# Interface mutations in a minibinder against an acyl carrier protein

The target was an acyl carrier protein from Streptomycetaceae.

Target sequence: MTDTYDVIRSVLTTTFRIPDDEISPERTLEQLELDSLALAEFALILQERLEVRVDEEHATRATTLAQVTEHLDTLRAQSVTTP

Starting minibinder sequence: QSERSEMRMYYELADRLFDEFENPGREEEIDEIVRLFKEYFPDVDEESLRRFIRALWRLRRAQ

Backbone model:
Amino acid sequence: MTDTYDVIRSVLTTTFRIPDDEISPERTLEQLELDSLALAEFALILQERLEVRVDEEHATRATTLAQVTEHLDTLRAQSVTTP
Amino acid sequence: QSERSEMRMYYELADRLFDEFENPGREEEIDEIVRLFKEYFPDVDEESLRRFIRALWRLRRAQ
């Protein structure tokens, strides 16, 4: 099973060059200083890597990485269990 | 509902521009898409915008 949080960390470190020691489940997207364009790209990469459909509305500034992980896990479970 | 998310605006603008070009994956067309995108959002970082445009087109082609 692909660990959603590990995918998030990998994308943040490789694509967005955020130091690994600044990444933890309690950090918010705002604290990582990703602007709106970076967040848009982040969502696209996650949709591709996790094979989910992320609609545009997930207001995410105050959202922690743990909450993003949980939301994506929910979407992944909905995709796997057949529409 | 309430969405005035900047992310949504970026997705919608890019998709609209894709409809106006025959091959948005070509570098010459990406150059023009970036130029037009910056007319709406002049402050975006160009290299970040190019990555975003390429990533979105890749996702659209894969479906």

All structures and binding outcomes described here were predicted in silico rather than measured.

## The central contacts of helices 1 and 3

Predicted affinity following the first step, M7->W/R51->F/R58->N, turned out far lower than that of the starting design. In binder helix 1, M7 had rested against target S36, L39 and A40, while R51 and R58 in helix 3 had formed salt bridges with target E41 and E48, respectively. The variant could not be placed reliably on the target. Losing both charge pairs was a plausible cause, as was the bulk of tryptophan, and the starting design remained the current lead.

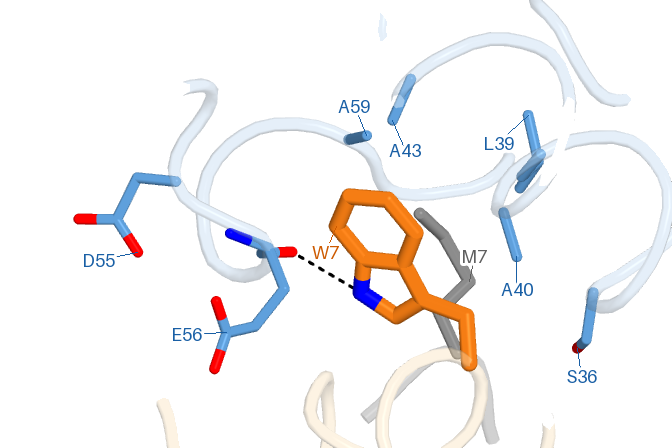
M7->W beside target S36, L39 and A40, with the old side chain in gray, the new one in orange and target residues in blue. Each close-up shows one of several predicted models, with close polar atoms joined by dashes; some don't hold up in repeat predictions, and the text doesn't count them.

Modelled binding after S5->R/R8->H/F52->K was far worse than that of the current lead. In binder helix 1, S5 had made no lasting contact and R8 had paired with target E56. F52, in helix 3, had lain against target L37, A40, E41 and L44. No dependable bound arrangement emerged, perhaps because a charged lysine was a poor replacement for an aromatic ring on this largely nonpolar patch.

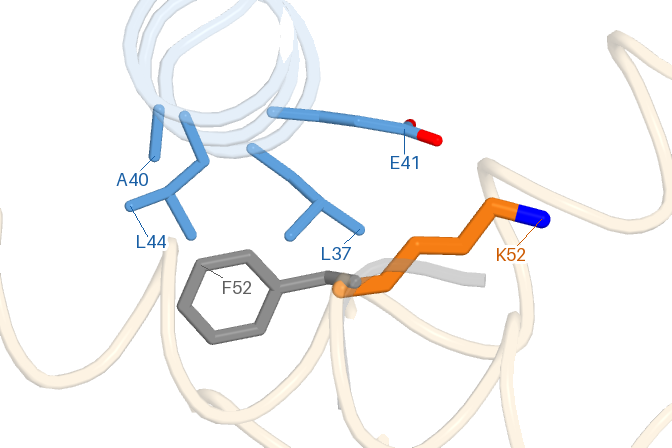
F52->K with target L37, A40, E41 and L44.

For the M7->F/F52->E variant, computed affinity declined sharply. Both binder positions had bordered target A40, and without their original side chains the geometry of the complex became uncertain. Glutamate would have brought a negative charge close to target E41 and the neighboring leucines, although the rigid ring replacing the flexible M7 may also have contributed.

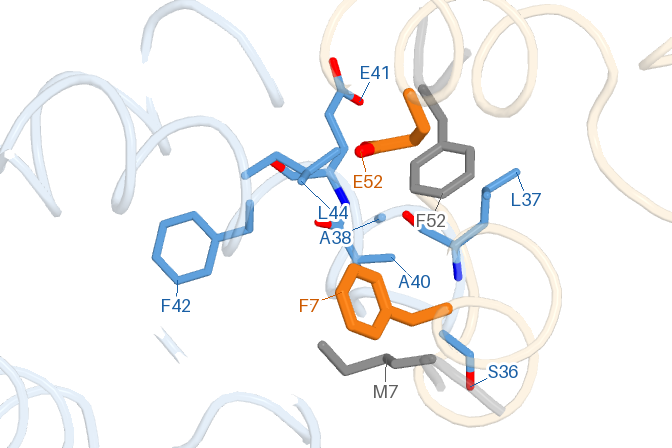
F52->E and M7->F, laid onto the earlier design's pose, near target S36, L37, A40, E41 and L44.

Against the current lead, M7->V/L49->R was predicted to bind far more weakly, and no reliable complex was obtained. The short, branched valine may have failed to span the surface that methionine covered at target S36, L39 and A40. Binder L49, in helix 3, had only grazed target L37, but arginine there could have put a charge beside that leucine or disturbed the binder's own packing.

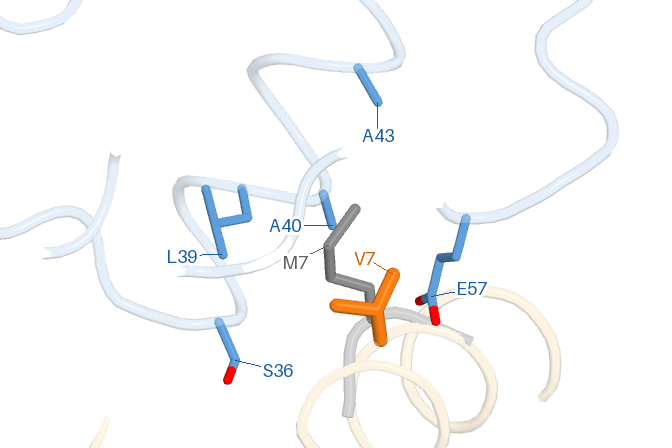
M7->V with target S36, L39 and A40.

Expected affinity following R8->K/Y11->Q/L56->P turned out much lower, with the binding mode unresolved. Binder Y11, in helix 1, had hydrogen-bonded to the backbone of target A40 and, together with L56 in helix 3, had covered target L44. Lysine preserved the charge at position 8, but glutamine offered less nonpolar surface than tyrosine, and proline probably distorted helix 3. None of the mutations up to this point was retained.

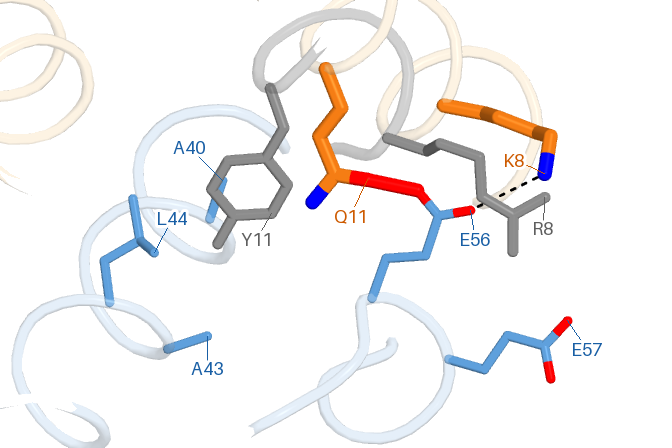
Y11->Q and R8->K with target A40, L44, E56 and E57.

## The N-terminal end of helix 1 and adjoining contacts

Predicted binding after E3->M was better than that of the current lead. Binder E3 had made no persistent contact, whereas methionine reached target L39 and the loop residues A59, T60 and R61. Because it was the only mutation, the gain could be assigned to this position, where a long, flexible, nonpolar side chain apparently extended the interface onto the loop. This variant became the current lead.

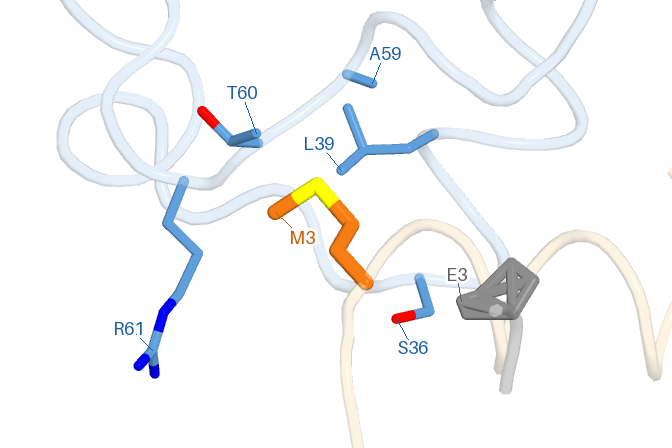
E3->M near target L39, A59, T60 and R61, with the old binder laid onto the new pose.

For the M3->S/Y11->F variant, modelled affinity declined. Serine kept only the contact with target R61. Binder F11, lacking a hydroxyl, gave up the hydrogen bond to target A40, though it still lay against A40 and L44 and also reached E56. Elsewhere, binder S48 met target L37, while binder R4 and L59 parted from target E56 and Q47, respectively. The smaller footprint at position 3 was a likely cause, given the preceding step, and the lead was kept.

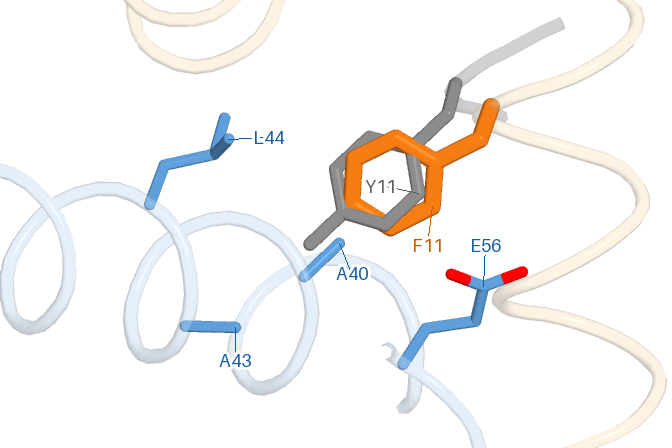
Y11->F with target A40, L44 and E56.

Relative to the current lead, E6->T/S48->F gave far weaker predicted binding and no well-defined complex. Binder E6, in helix 1, had hydrogen-bonded to target S36, and threonine may have been too short to do so. Binder S48, in helix 3, had sat at the fringe of target L37 and E41, where a phenyl ring might have crowded the interface. The two effects could not be separated.

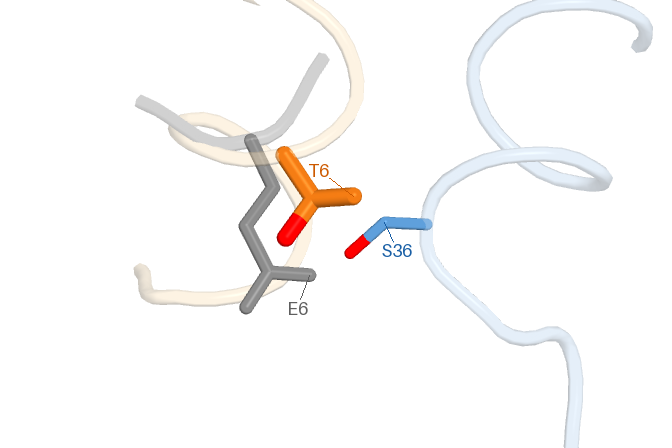
E6->T, laid onto the earlier design's pose, beside target S36.

Computed affinity following R8->Y/Y10->I/F52->R turned out far lower. In the current lead, binder R8 only brushed target E56, whereas Y10 lay against target S36 and L37, and binder F52 occupied the central nonpolar patch. The variant had no trustworthy placement. Lysine, glutamate and arginine at position 52 had now each accompanied a large loss, suggesting that the patch disfavored charge of either sign, although none was tested alone.

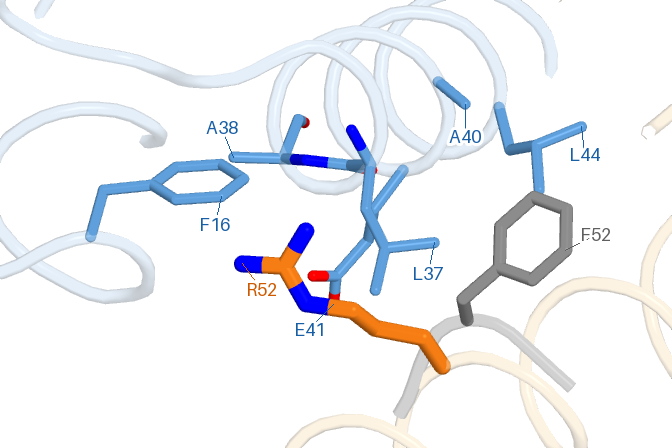
F52->R, laid onto the earlier design's pose, with target L37, A40, E41 and L44.

## The acidic rim and positions outside the interface

Modelled binding after D45->P/R58->E was worse than that of the current lead. Binder loop position 45 stayed marginal, with proline skimming target D35 as well as L37. At position 58, the salt bridge to target E48 disappeared and the glutamate found no stable partner. Binder A55 and L59 also lost their respective contacts with target L44 and Q47, as might follow if like charges pushed this end of helix 3 away.

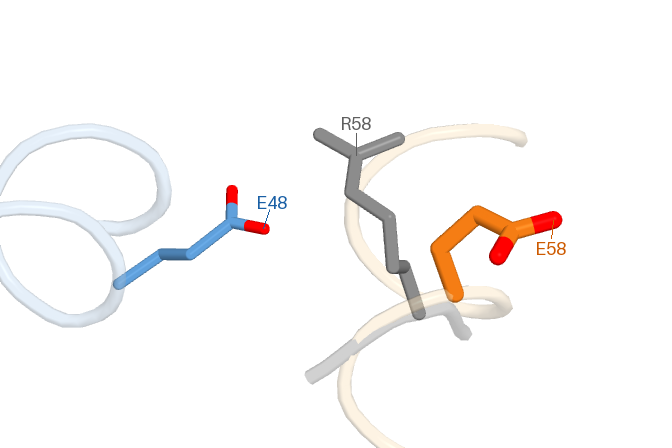
R58->E beside target E48.

For the F18->L/E20->L variant, predicted affinity held roughly steady. Neither of these helix 1 positions engaged the target consistently before or after mutation, which fitted the neutral result. The mutations were not carried forward.

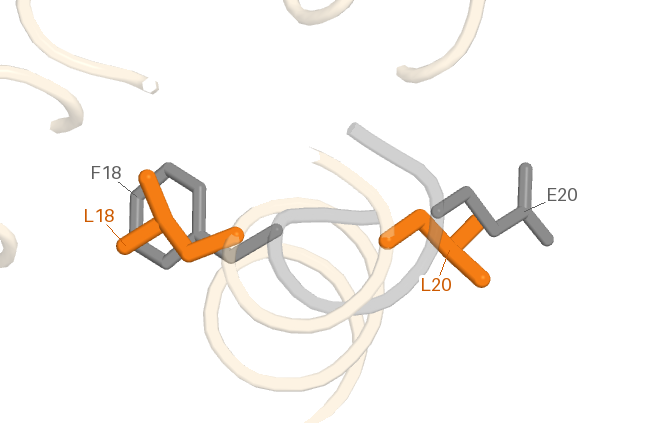
F18->L and E20->L, with no target residue near enough to be drawn.

## The surface around target L37 and L44

Compared with the current lead, Y10->F/Y11->L/L49->A was predicted to bind more strongly. Binder F10 preserved the contacts with target S36 and L37. Binder L11 kept the contact with target L44 but relinquished A40, including the backbone hydrogen bond. Binder A49, like the leucine before it, only grazed target L37, which now also met F37 from binder helix 2.

Smaller side chains may have allowed a closer nonpolar fit around target L37, but no single mutation could be credited. Neither tyrosine hydroxyl appeared essential, which supported attributing the earlier M3->S/Y11->F decline mainly to position 3. All three mutations entered the current lead.

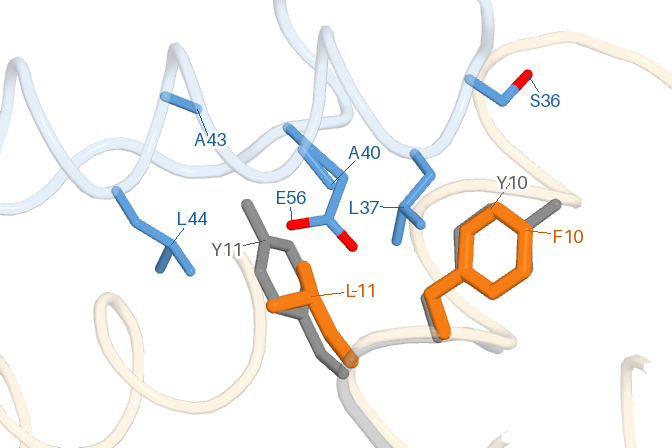
Y11->L and Y10->F with target S36, L37, A40 and L44.

## Contacts near the target loops and the binder's periphery

Expected affinity following R4->L/M7->R/Q63->M turned out far lower. Binder position 4 lost its contact with target E57, while the C-terminal methionine settled against target R53, which glutamine had scarcely reached. Binder R7 retained target A40 but exchanged S36 and L39 for E56, and binder L11 separated from target L44. Arginine may have been drawn toward the acidic residue at the expense of helix 1 packing. Every replacement of M7 had accompanied a large loss, though always alongside other mutations.

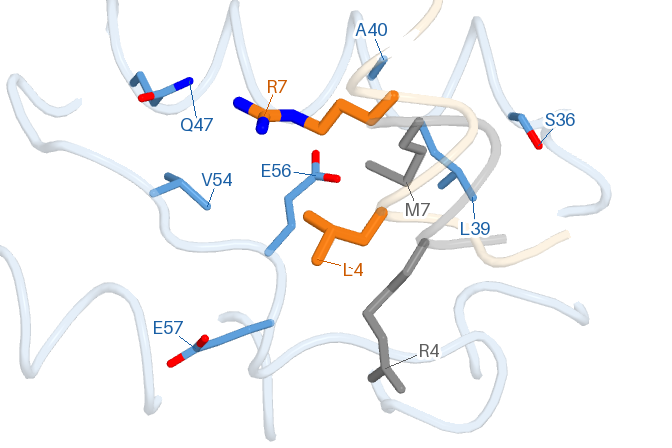
M7->R and R4->L with target S36, L39, A40, E56 and E57.

Computed binding after M3->D/A49->K was much worse than that of the current lead, and the binder could not be positioned with confidence. Its M3 had lain against target L39, T60 and R61, a surface that a short, charged aspartate would probably cover poorly despite the nearby arginine. Lysine at binder position 49, like arginine earlier, may also have been unfavorable so near target L37.

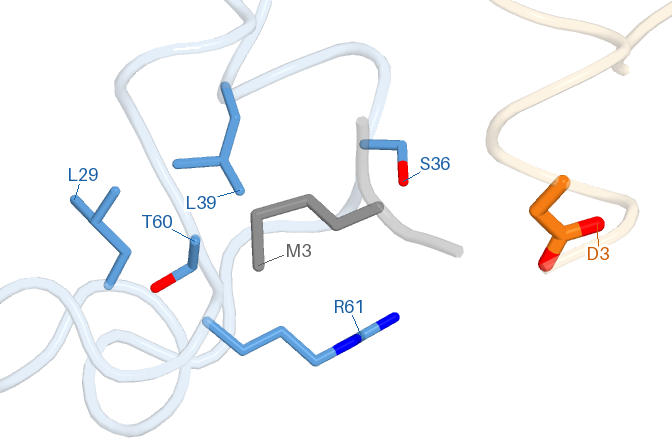
M3->D, laid onto the earlier design's pose, with target L39, T60 and R61.

For the Q1->S/R26->E variant, predicted affinity improved. Both binder positions lay in loops and had no sustained contact with the target in either form, so the contacts did not explain the gain. The variant became the current lead.

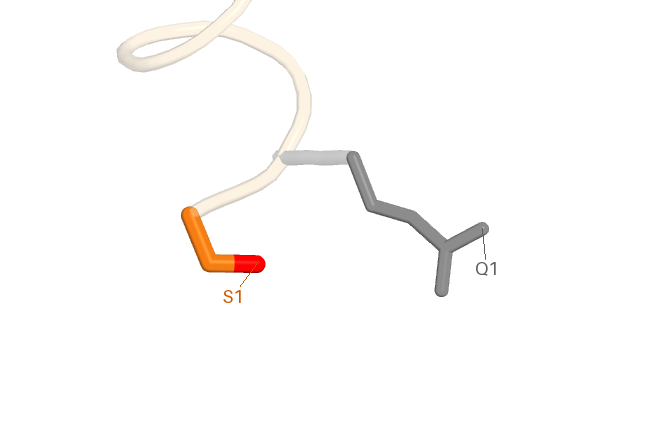
Q1->S, with the old binder laid onto the new pose and no target residue near enough to be drawn.

Set against the current lead, L59->R gave far weaker modelled binding. In binder helix 3, L59 had rested against target Q47 and E48. Arginine instead contacted target L44, hydrogen-bonded to Q47 and formed a salt bridge with E56, but also approached the positive charge of target R53. Binder M7 gained a contact with target E56 and binder R8 a salt bridge with target E57, while binder L11 lost target L44. Charge repulsion and altered nonpolar packing apparently outweighed the new polar interactions, and this single mutation was not retained.

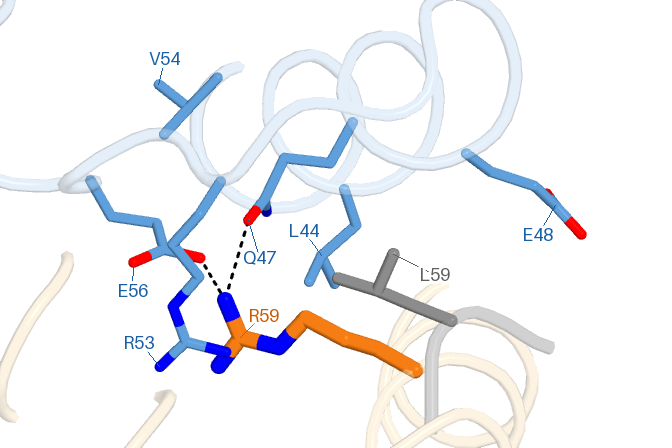
L59->R with target L44, Q47, E48, R53 and E56.

## What the target favored

The best design carried Q1->S/E3->M/Y10->F/Y11->L/R26->E/L49->A. It was predicted to bind far better than the starting design, with a confidently modelled interface.

Final minibinder sequence: SSMRSEMRMFLELADRLFDEFENPGEEEEIDEIVRLFKEYFPDVDEESARRFIRALWRLRRAQ

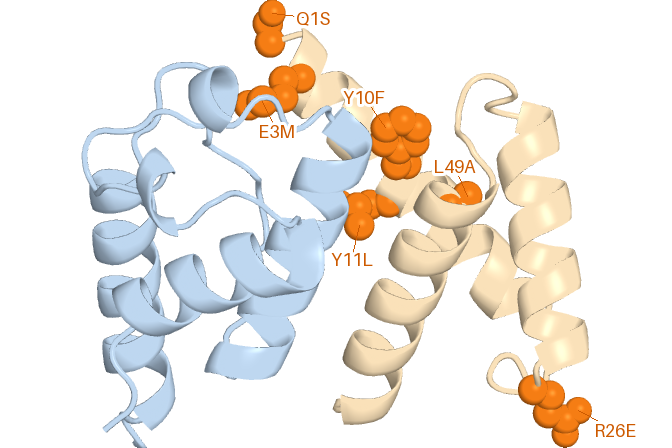
The whole final complex, with the target in pale blue, the binder in pale orange and the side chains that differ from the start as orange spheres.

The predictions favored a nonpolar binder face over target L37, L39, A40 and L44. Binder M7 and F52 formed its center, surrounded by F10, F37 and V44 at target L37, and by binder L11, A55 and L56 at target L44. The clearest evidence came from single mutations: methionine was preferred to glutamate at binder position 3, where it reached the target's A59 to R61 loop, and leucine to arginine at binder position 59, beside target Q47 and E48.

Around this face, the favored design kept binder E6 as a hydrogen-bond partner for target S36, binder R4 against target E57, and binder R51 and R58 as countercharges to target E41 and E48. Mostly on the evidence of combined mutations, the predictions argued against charge at binder positions 49 and 52, replacement of M7, short polar residues at position 3, proline within helix 3 and an acidic residue at position 58. Added salt bridges brought no predicted benefit when they came with a nearby like charge and a lost contact at target L44.